# Shaping a minibinder against translation initiation factor IF-3

Our target is bacterial translation initiation factor IF-3: MPARDHSKGETLGRRFRGKVRPEAPEHRVNGRIRFPQIRVISPEGEALGVMSPDEGRAAARQHGLDLVEVSPHARPPVCRIMDYGRFKYDRKKQKSAAKSNQPSMKTVQMRPKTDDHDLETKLSRARKFLERGDKVKIVMRMRGRERAYPERWIEMMREHFHDTLANFGRIASKPSQQGRVISMVVEPA

Our starting binder has 85 residues: DFLENLKDNVFGDPKEAEELYKEFEKTVKELKKKGFSLEEIGVILWKRLEKILEKQRKENGYSPMEQVDLFMETSYEFSAWLSEQ

Backbone model:
Amino acid sequence: MPARDHSKGETLGRRFRGKVRPEAPEHRVNGRIRFPQIRVISPEGEALGVMSPDEGRAAARQHGLDLVEVSPHARPPVCRIMDYGRFKYDRKKQKSAAKSNQPSMKTVQMRPKTDDHDLETKLSRARKFLERGDKVKIVMRMRGRERAYPERWIEMMREHFHDTLANFGRIASKPSQQGRVISMVVEPA
Amino acid sequence: DFLENLKDNVFGDPKEAEELYKEFEKTVKELKKKGFSLEEIGVILWKRLEKILEKQRKENGYSPMEQVDLFMETSYEFSAWLSEQ
Repeated sequence: MPARDHSKGETLGRRFRGKVRPEAPEHRVNGRIRFPQIRVISPEGEALGVMSPDEGRAAARQHGLDLVEVSPHARPPVCRIMDYGRFKYDRKKQKSAAKSNQPSMKTVQMRPKTDDHDLETKLSRARKFLERGDKVKIVMRMRGRERAYPERWIEMMREHFHDTLANFGRIASKPSQQGRVISMVVEPA
Repeated sequence: DFLENLKDNVFGDPKEAEELYKEFEKTVKELKKKGFSLEEIGVILWKRLEKILEKQRKENGYSPMEQVDLFMETSYEFSAWLSEQ
């Protein structure tokens, strides 16, 4: 997708005369973080524990990054070590594109014995996510007797992929069982 | 949009997302009548969301990064929605 620089999207936005969609709210960053205790997440997504903002900023400096309050309503608030300037730039680029190509994971849930109409609706939704560039996690929740033969539902999930999604994506994670849940991940082709 | 985020990212079933959204609207109205600030309401409702997201992580086997991305996106949409209440 275009890495083309739309850095002047804010300038274009100033020319709108109608209602403007809300801009992304500013996160609290570095010295603006006010709570005495925060939960810190590493750039790789690992929990580093609960600490003071001073300790969190020191950890961020060790990575050459920012400390960003990403869950302001959590107690303690959750902060992540990340390049905030890069995050804001990337998010503005994504929002200025006509259709969002936000790389993310979408979840589509179904049951082993979902009727054909409902199944078609869910798979159509999965297709739309893949067409937008999202990964899709297909989740099949087993209940009661359905739990007796998980291999049957694994094969059914594989068939659904081949029948409806194979032209739009590829398997990133094969169907597998975890407790009562069978899931697979499909990524855009 | 917070409701769309719930439908797309948090629940696989749009009906579950709609049920939670209605619960949140009702709770905001009730707590405002009791004199709670939006900040206090935000903490209460986020705690509910946090439990849901943790349940989804465990059931779906999200990686640490996938979990962080989900939390960040949900928190952003929730905060925007709450500020409009």

The binder's helix 4 lies across the target's Val70, His73, Arg80, Phe87 and Arg91. Helix 3 meets the target loop from His73 to Arg75, and helix 1 reaches the target's Lys106 and Arg125. Every structure and outcome here is computed, and none has been checked by experiment. We compare each variant with the template, the best design so far.

## Helices 3 and 4

We begin with Trp46→Phe and Met65→Lys. In helix 3, Trp46 rests on the target's His73 and Ala74, while Met65, early in helix 4, touches target Glu44. The variant ranks higher and becomes the template. Phe46 adds target Ser71 to its contacts, Lys65 forms a backbone hydrogen bond with Glu44, and binder Phe71 gains target Ser71 and Val78. The helices may seat better, though we cannot credit either change alone.

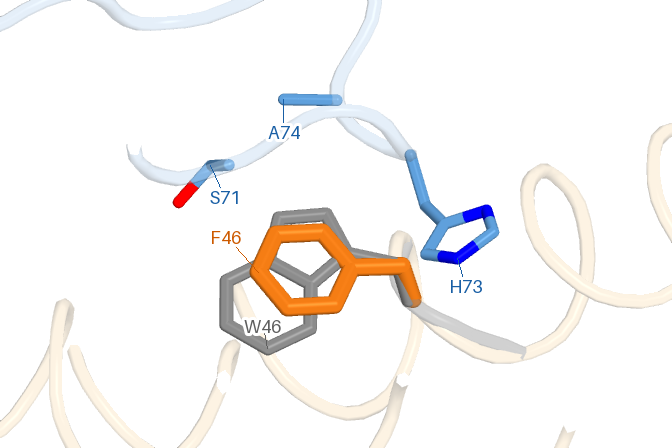
Trp46→Phe beside target Ser71, His73 and Ala74, with the old binder overlaid on the new pose, the old side chain gray, the new orange and target residues blue. In every panel, a dashed line is a polar contact in that particular model; the text goes by what most predictions agree on, which may be fewer bonds.

Next is Lys65→Arg, where the lysine bonds to target Glu44 and sits near target Arg80. The ranking holds steady, so we keep lysine. Arginine preserves both the backbone bond and the closeness of like charges, which probably explains the tie.

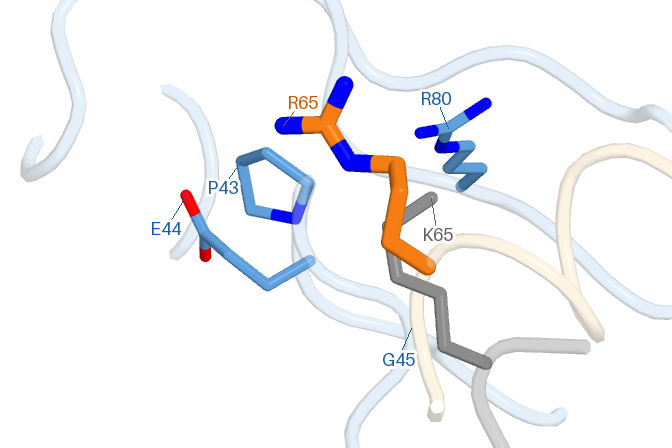
Lys65→Arg near target Glu44 and Arg80.

Now take Phe46→Trp with Ser79→Lys. Phe46 covers target Ser71, His73 and Ala74, and Ser79, in helix 4, hydrogen-bonds to that histidine. This variant ranks far lower, with no reliable pose. Larger side chains may crowd the loop, but their effects cannot be separated.

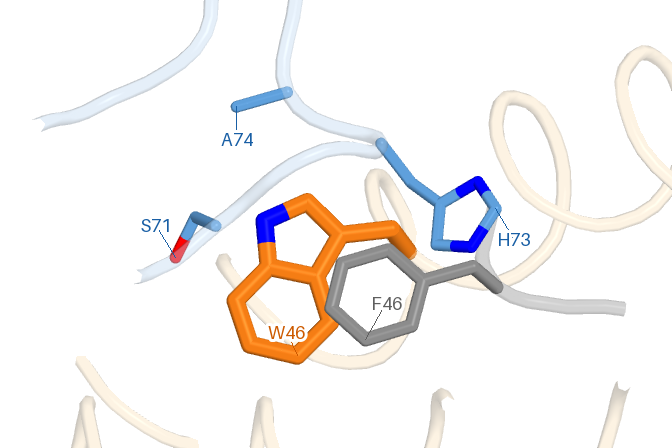
Phe46→Trp beside target Ser71, His73 and Ala74.

Tyr76→Leu replaces a helix 4 ring lying against target Ala24, His27 and Arg91. The change is predicted to weaken binding. The pose shifts, leucine trades Ala24 for target Pro25, and binder Ala80 also loses Ala24. A broad ring probably spans this patch better.

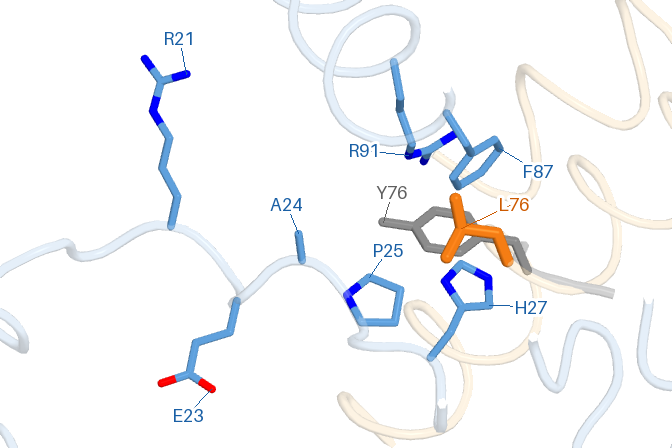
Tyr76→Leu among target Ala24, Pro25, His27 and Arg91.

Consider Lys65→Ala with Ser75→Gly. Lys65 bonds to target Glu44, while Ser75 touches target Ser71 and hydrogen-bonds to the backbone of target Val70. The pair ranks much lower and cannot be placed with confidence. Glycine may loosen helix 4, although the alanine could contribute too.

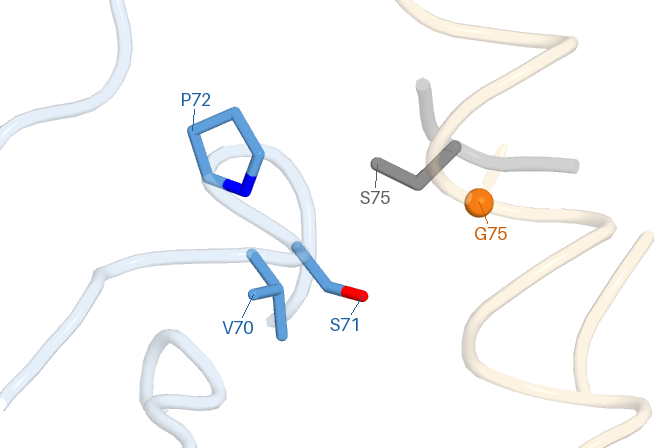
Ser75→Gly beside target Val70, Ser71 and Pro72.

## Around the target's His73

What about Phe78→Ile, where a helix 4 ring leans on target His73? Predicted binding weakens sharply, and no dependable pose emerges. A shorter, branched side chain presumably cannot offer the histidine the same flat surface.

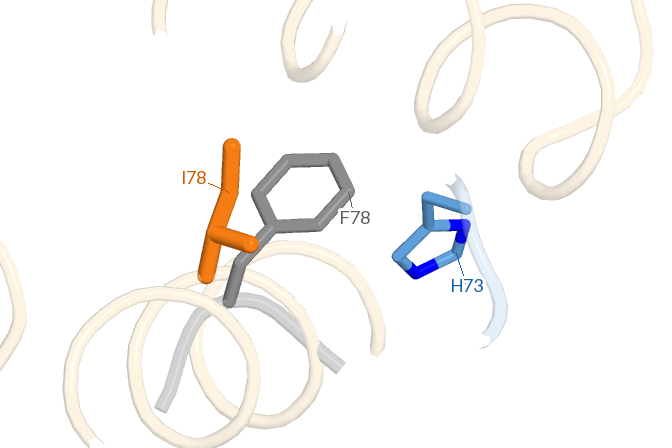
Phe78→Ile beside target His73.

Gly42→Tyr changes a helix 3 residue that only grazes the same histidine. It ranks far below the template. We have no trustworthy pose to inspect, but there may be no room for a ring here.

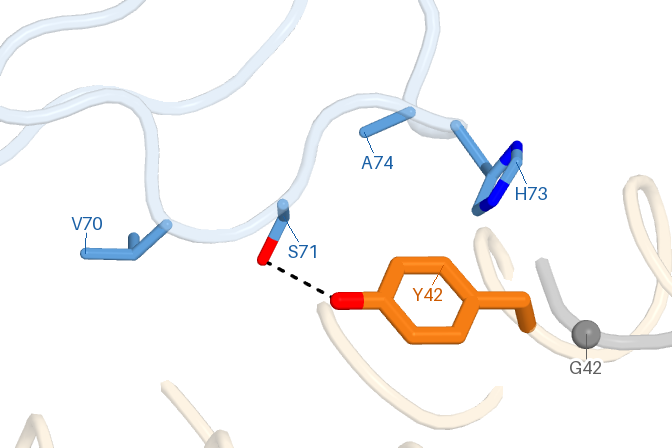
Gly42→Tyr near target Val70, Ser71, His73 and Ala74.

## Along helix 4, and across to helix 2

With Ala80→Ile, we alter a residue touching target Ala24. The variant ranks about level, and alanine stays. Isoleucine meets the same partner, so its extra bulk apparently adds little.

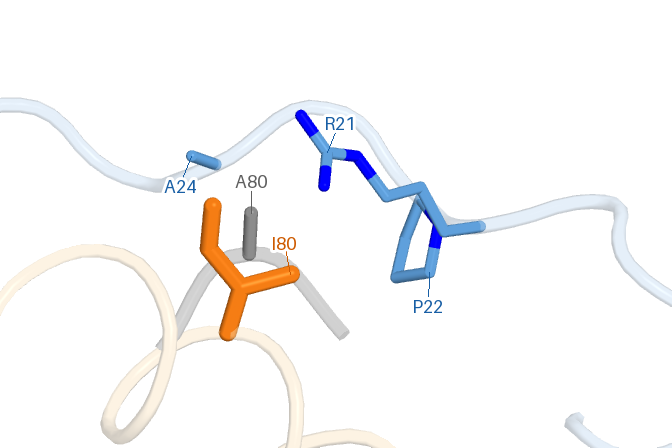
Ala80→Ile near target Arg21, Pro22 and Ala24.

Met72→Thr falls in the middle of helix 4, where methionine contacts target Val70, Arg80, Met82 and Phe87. It is predicted to strengthen binding, and we carry it forward. Threonine keeps Val70 and Phe87 and hydrogen-bonds to Arg80. Binder Leu82 now reaches target His73, while binder Ser75 loses its bond to Val70. A methyl plus a hydroxyl plausibly suits this partly greasy, partly charged patch.

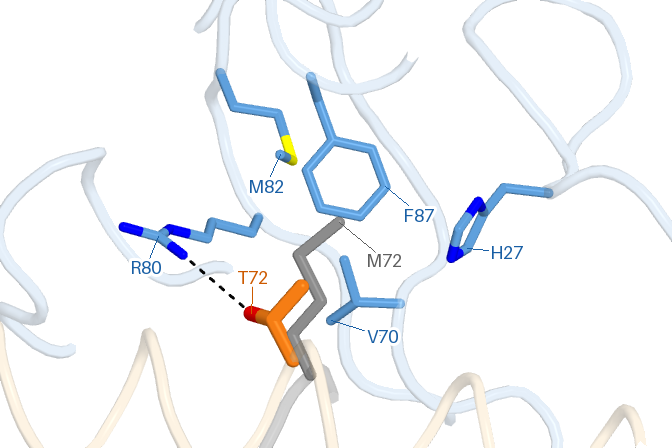
Met72→Thr among target Val70, Arg80, Met82 and Phe87.

Over in helix 2, Pro14→Asp replaces a proline resting against target Arg125. The ranking hardly moves, and the template stands. Aspartate lies near the like-charged target Asp118, while binder Glu66 gains a salt bridge to target Lys137, so losses and gains may cancel.

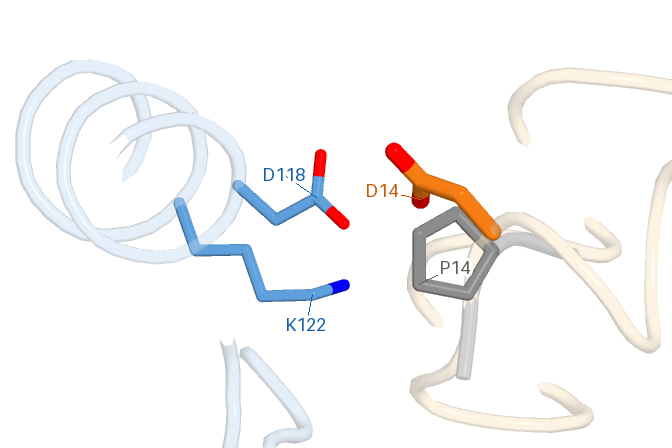
Pro14→Asp near target Asp118 and Lys122, with the old binder overlaid on the new pose.

Back in helix 4, Phe71→Asp puts a charge where a ring touches target Val70, Ser71 and Val78. Predicted binding is essentially unchanged, and we retain phenylalanine. Aspartate finds no lasting partner, and binder Lys65 loses its backbone bond. The contacts do not explain this tolerance.

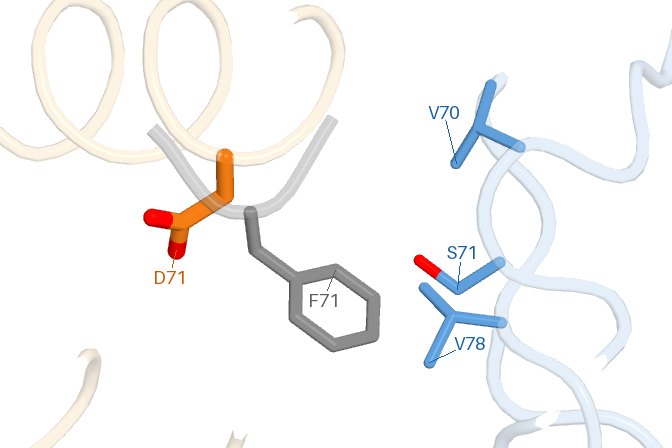
Phe71→Asp beside target Val70, Ser71 and Val78.

Glu66→Thr and Tyr76→Thr come together. Glu66 forms a salt bridge with target Arg141, and Tyr76 spans target Ala24, His27 and Arg91. The result ranks far lower, without a reliable pose. Losing the ring could matter, as leucine suggests, but so could losing the charge.

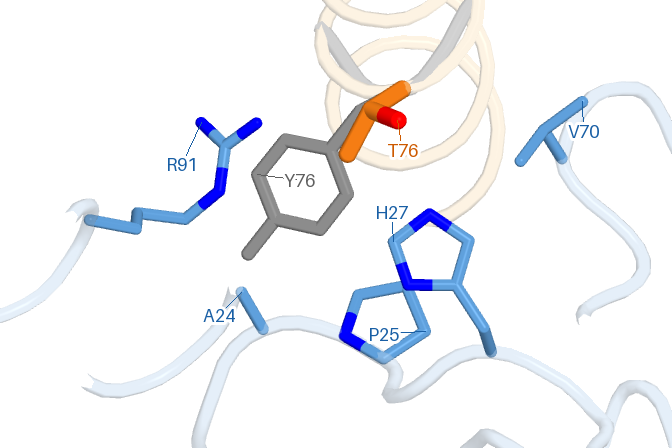
Tyr76→Thr near target Ala24, His27 and Arg91, with the variant overlaid on the earlier pose.

Phe46→Trp with Thr72→Met restores two starting residues. Phe46 lies on target Ser71, His73 and Ala74, while Thr72 touches target Val70 and Phe87 and bonds to target Arg80. Binding is predicted to weaken greatly. Tryptophan loses Ser71, and methionine regains target Met82 but lacks the Arg80 bond. Either loss may contribute.

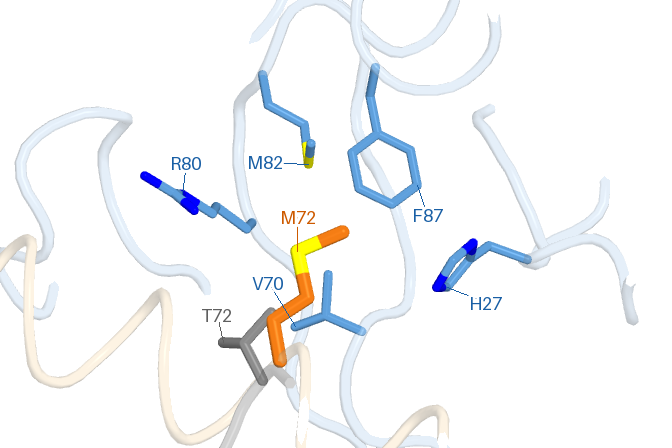
Thr72→Met among target Val70, Arg80, Met82 and Phe87.

Glu77→Gln neutralizes a helix 4 residue that forms a salt bridge with target Arg91. This ranks higher and gives us a new template. Glutamine only brushes Arg91, and binder Asp8 loses contact with target Phe129, so the contacts offer no clear reason for the gain.

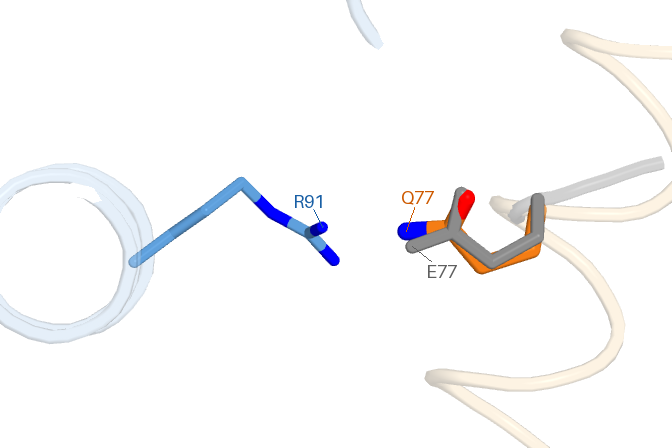
Glu77→Gln beside target Arg91.

## Helix 4 and its junction with helix 3

Tyr62→Arg changes a residue in the connecting loop that has no consistent target contact. The variant ranks lower. Arginine skims target Lys137, and binder Asp8 and Gly12 gain backbone bonds to target Thr107 and Gln109. Repulsion from the lysine might outweigh those gains.

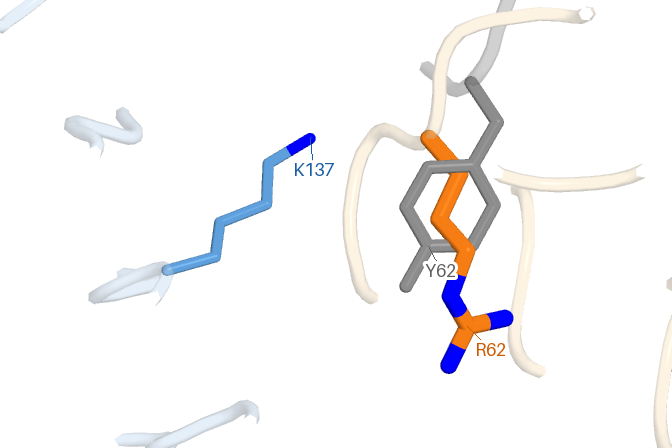
Tyr62→Arg near target Lys137.

Now pair Thr72→Met with Ser79→His, where the old side chains hydrogen-bond to target Arg80 and His73, respectively. Together they rank much lower. Binder His79 keeps the bond and adds packing against target Pro25, Pro72 and His73. However, Met72 lacks the Arg80 bond, and binder Lys65 loses target Glu44. These losses may dominate, though neither change is isolated.

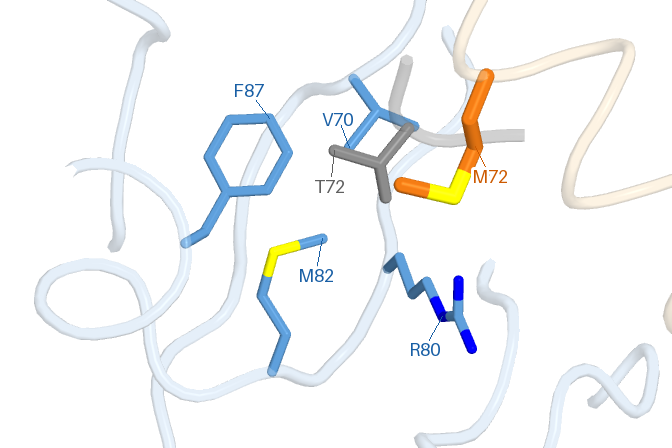
Thr72→Met beside target Val70, Arg80, Met82 and Phe87.

Another variant combines Asn60→Phe with Thr72→Met. Asn60, ending helix 3, lightly touches target Val139 and Arg141, while Thr72 bonds to target Arg80. The prediction is much weaker binding. Phe60 settles against target Thr107, Gln109, Val139 and Arg141, but the Arg80 bond disappears, as does packing on target Glu44 and Gly45. Methionine is a recurring suspect, although the new ring may also disturb the fit.

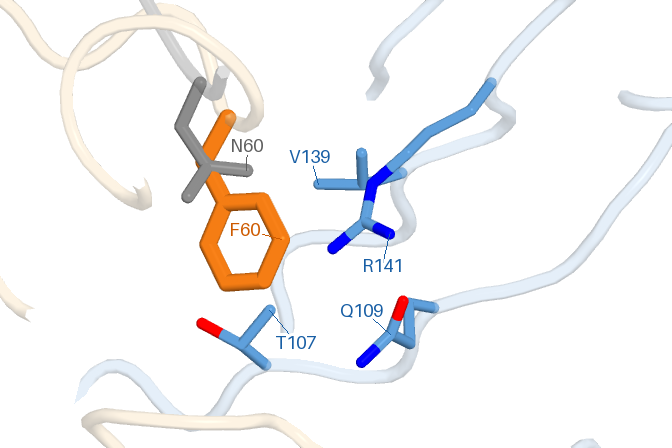
Asn60→Phe among target Thr107, Gln109, Val139 and Arg141.

## The whole interface

The best design carries Trp46→Phe, Met65→Lys, Met72→Thr and Glu77→Gln. It ranks far higher than the start, and its interface is predicted with confidence.

Here is its sequence: DFLENLKDNVFGDPKEAEELYKEFEKTVKELKKKGFSLEEIGVILFKRLEKILEKQRKENGYSPKEQVDLFTETSYQFSAWLSEQ

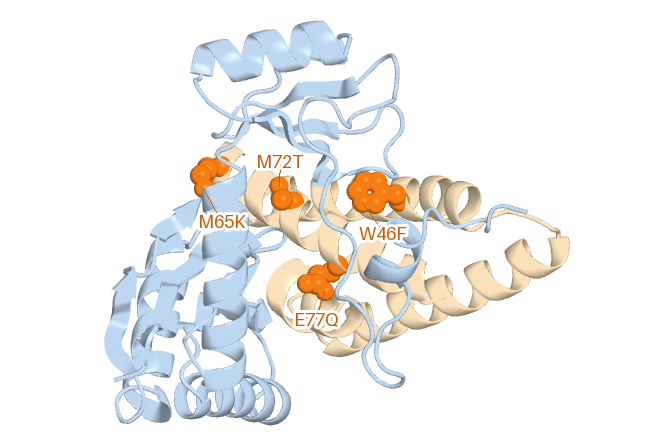
The final complex, with the target pale blue, the binder pale orange and side chains that differ from the start as orange spheres.

So what does IF-3 want? The predictions favor an interface carried by helix 4, with a small hydroxyl-bearing residue at binder position 72, a broad aromatic ring at 76, and neutral glutamine over glutamate at 77. Around target His73, they favor phenylalanine at binder position 78 and glycine at 42, with Phe46 and Ser79 supported only by paired changes. Binder Glu39, Asp69 and Glu73 supply modelled salt bridges to target Arg75, Arg80 and Arg91, although no variant tests them.

Binder position 65 accepts lysine or arginine, and 14, 71 and 80 tolerate the changes tried. The predictions argue against bulk at 42, arginine at 62, methionine at 72, and removing the rings at 76 or 78. They also show that a design can gain contacts and still rank lower.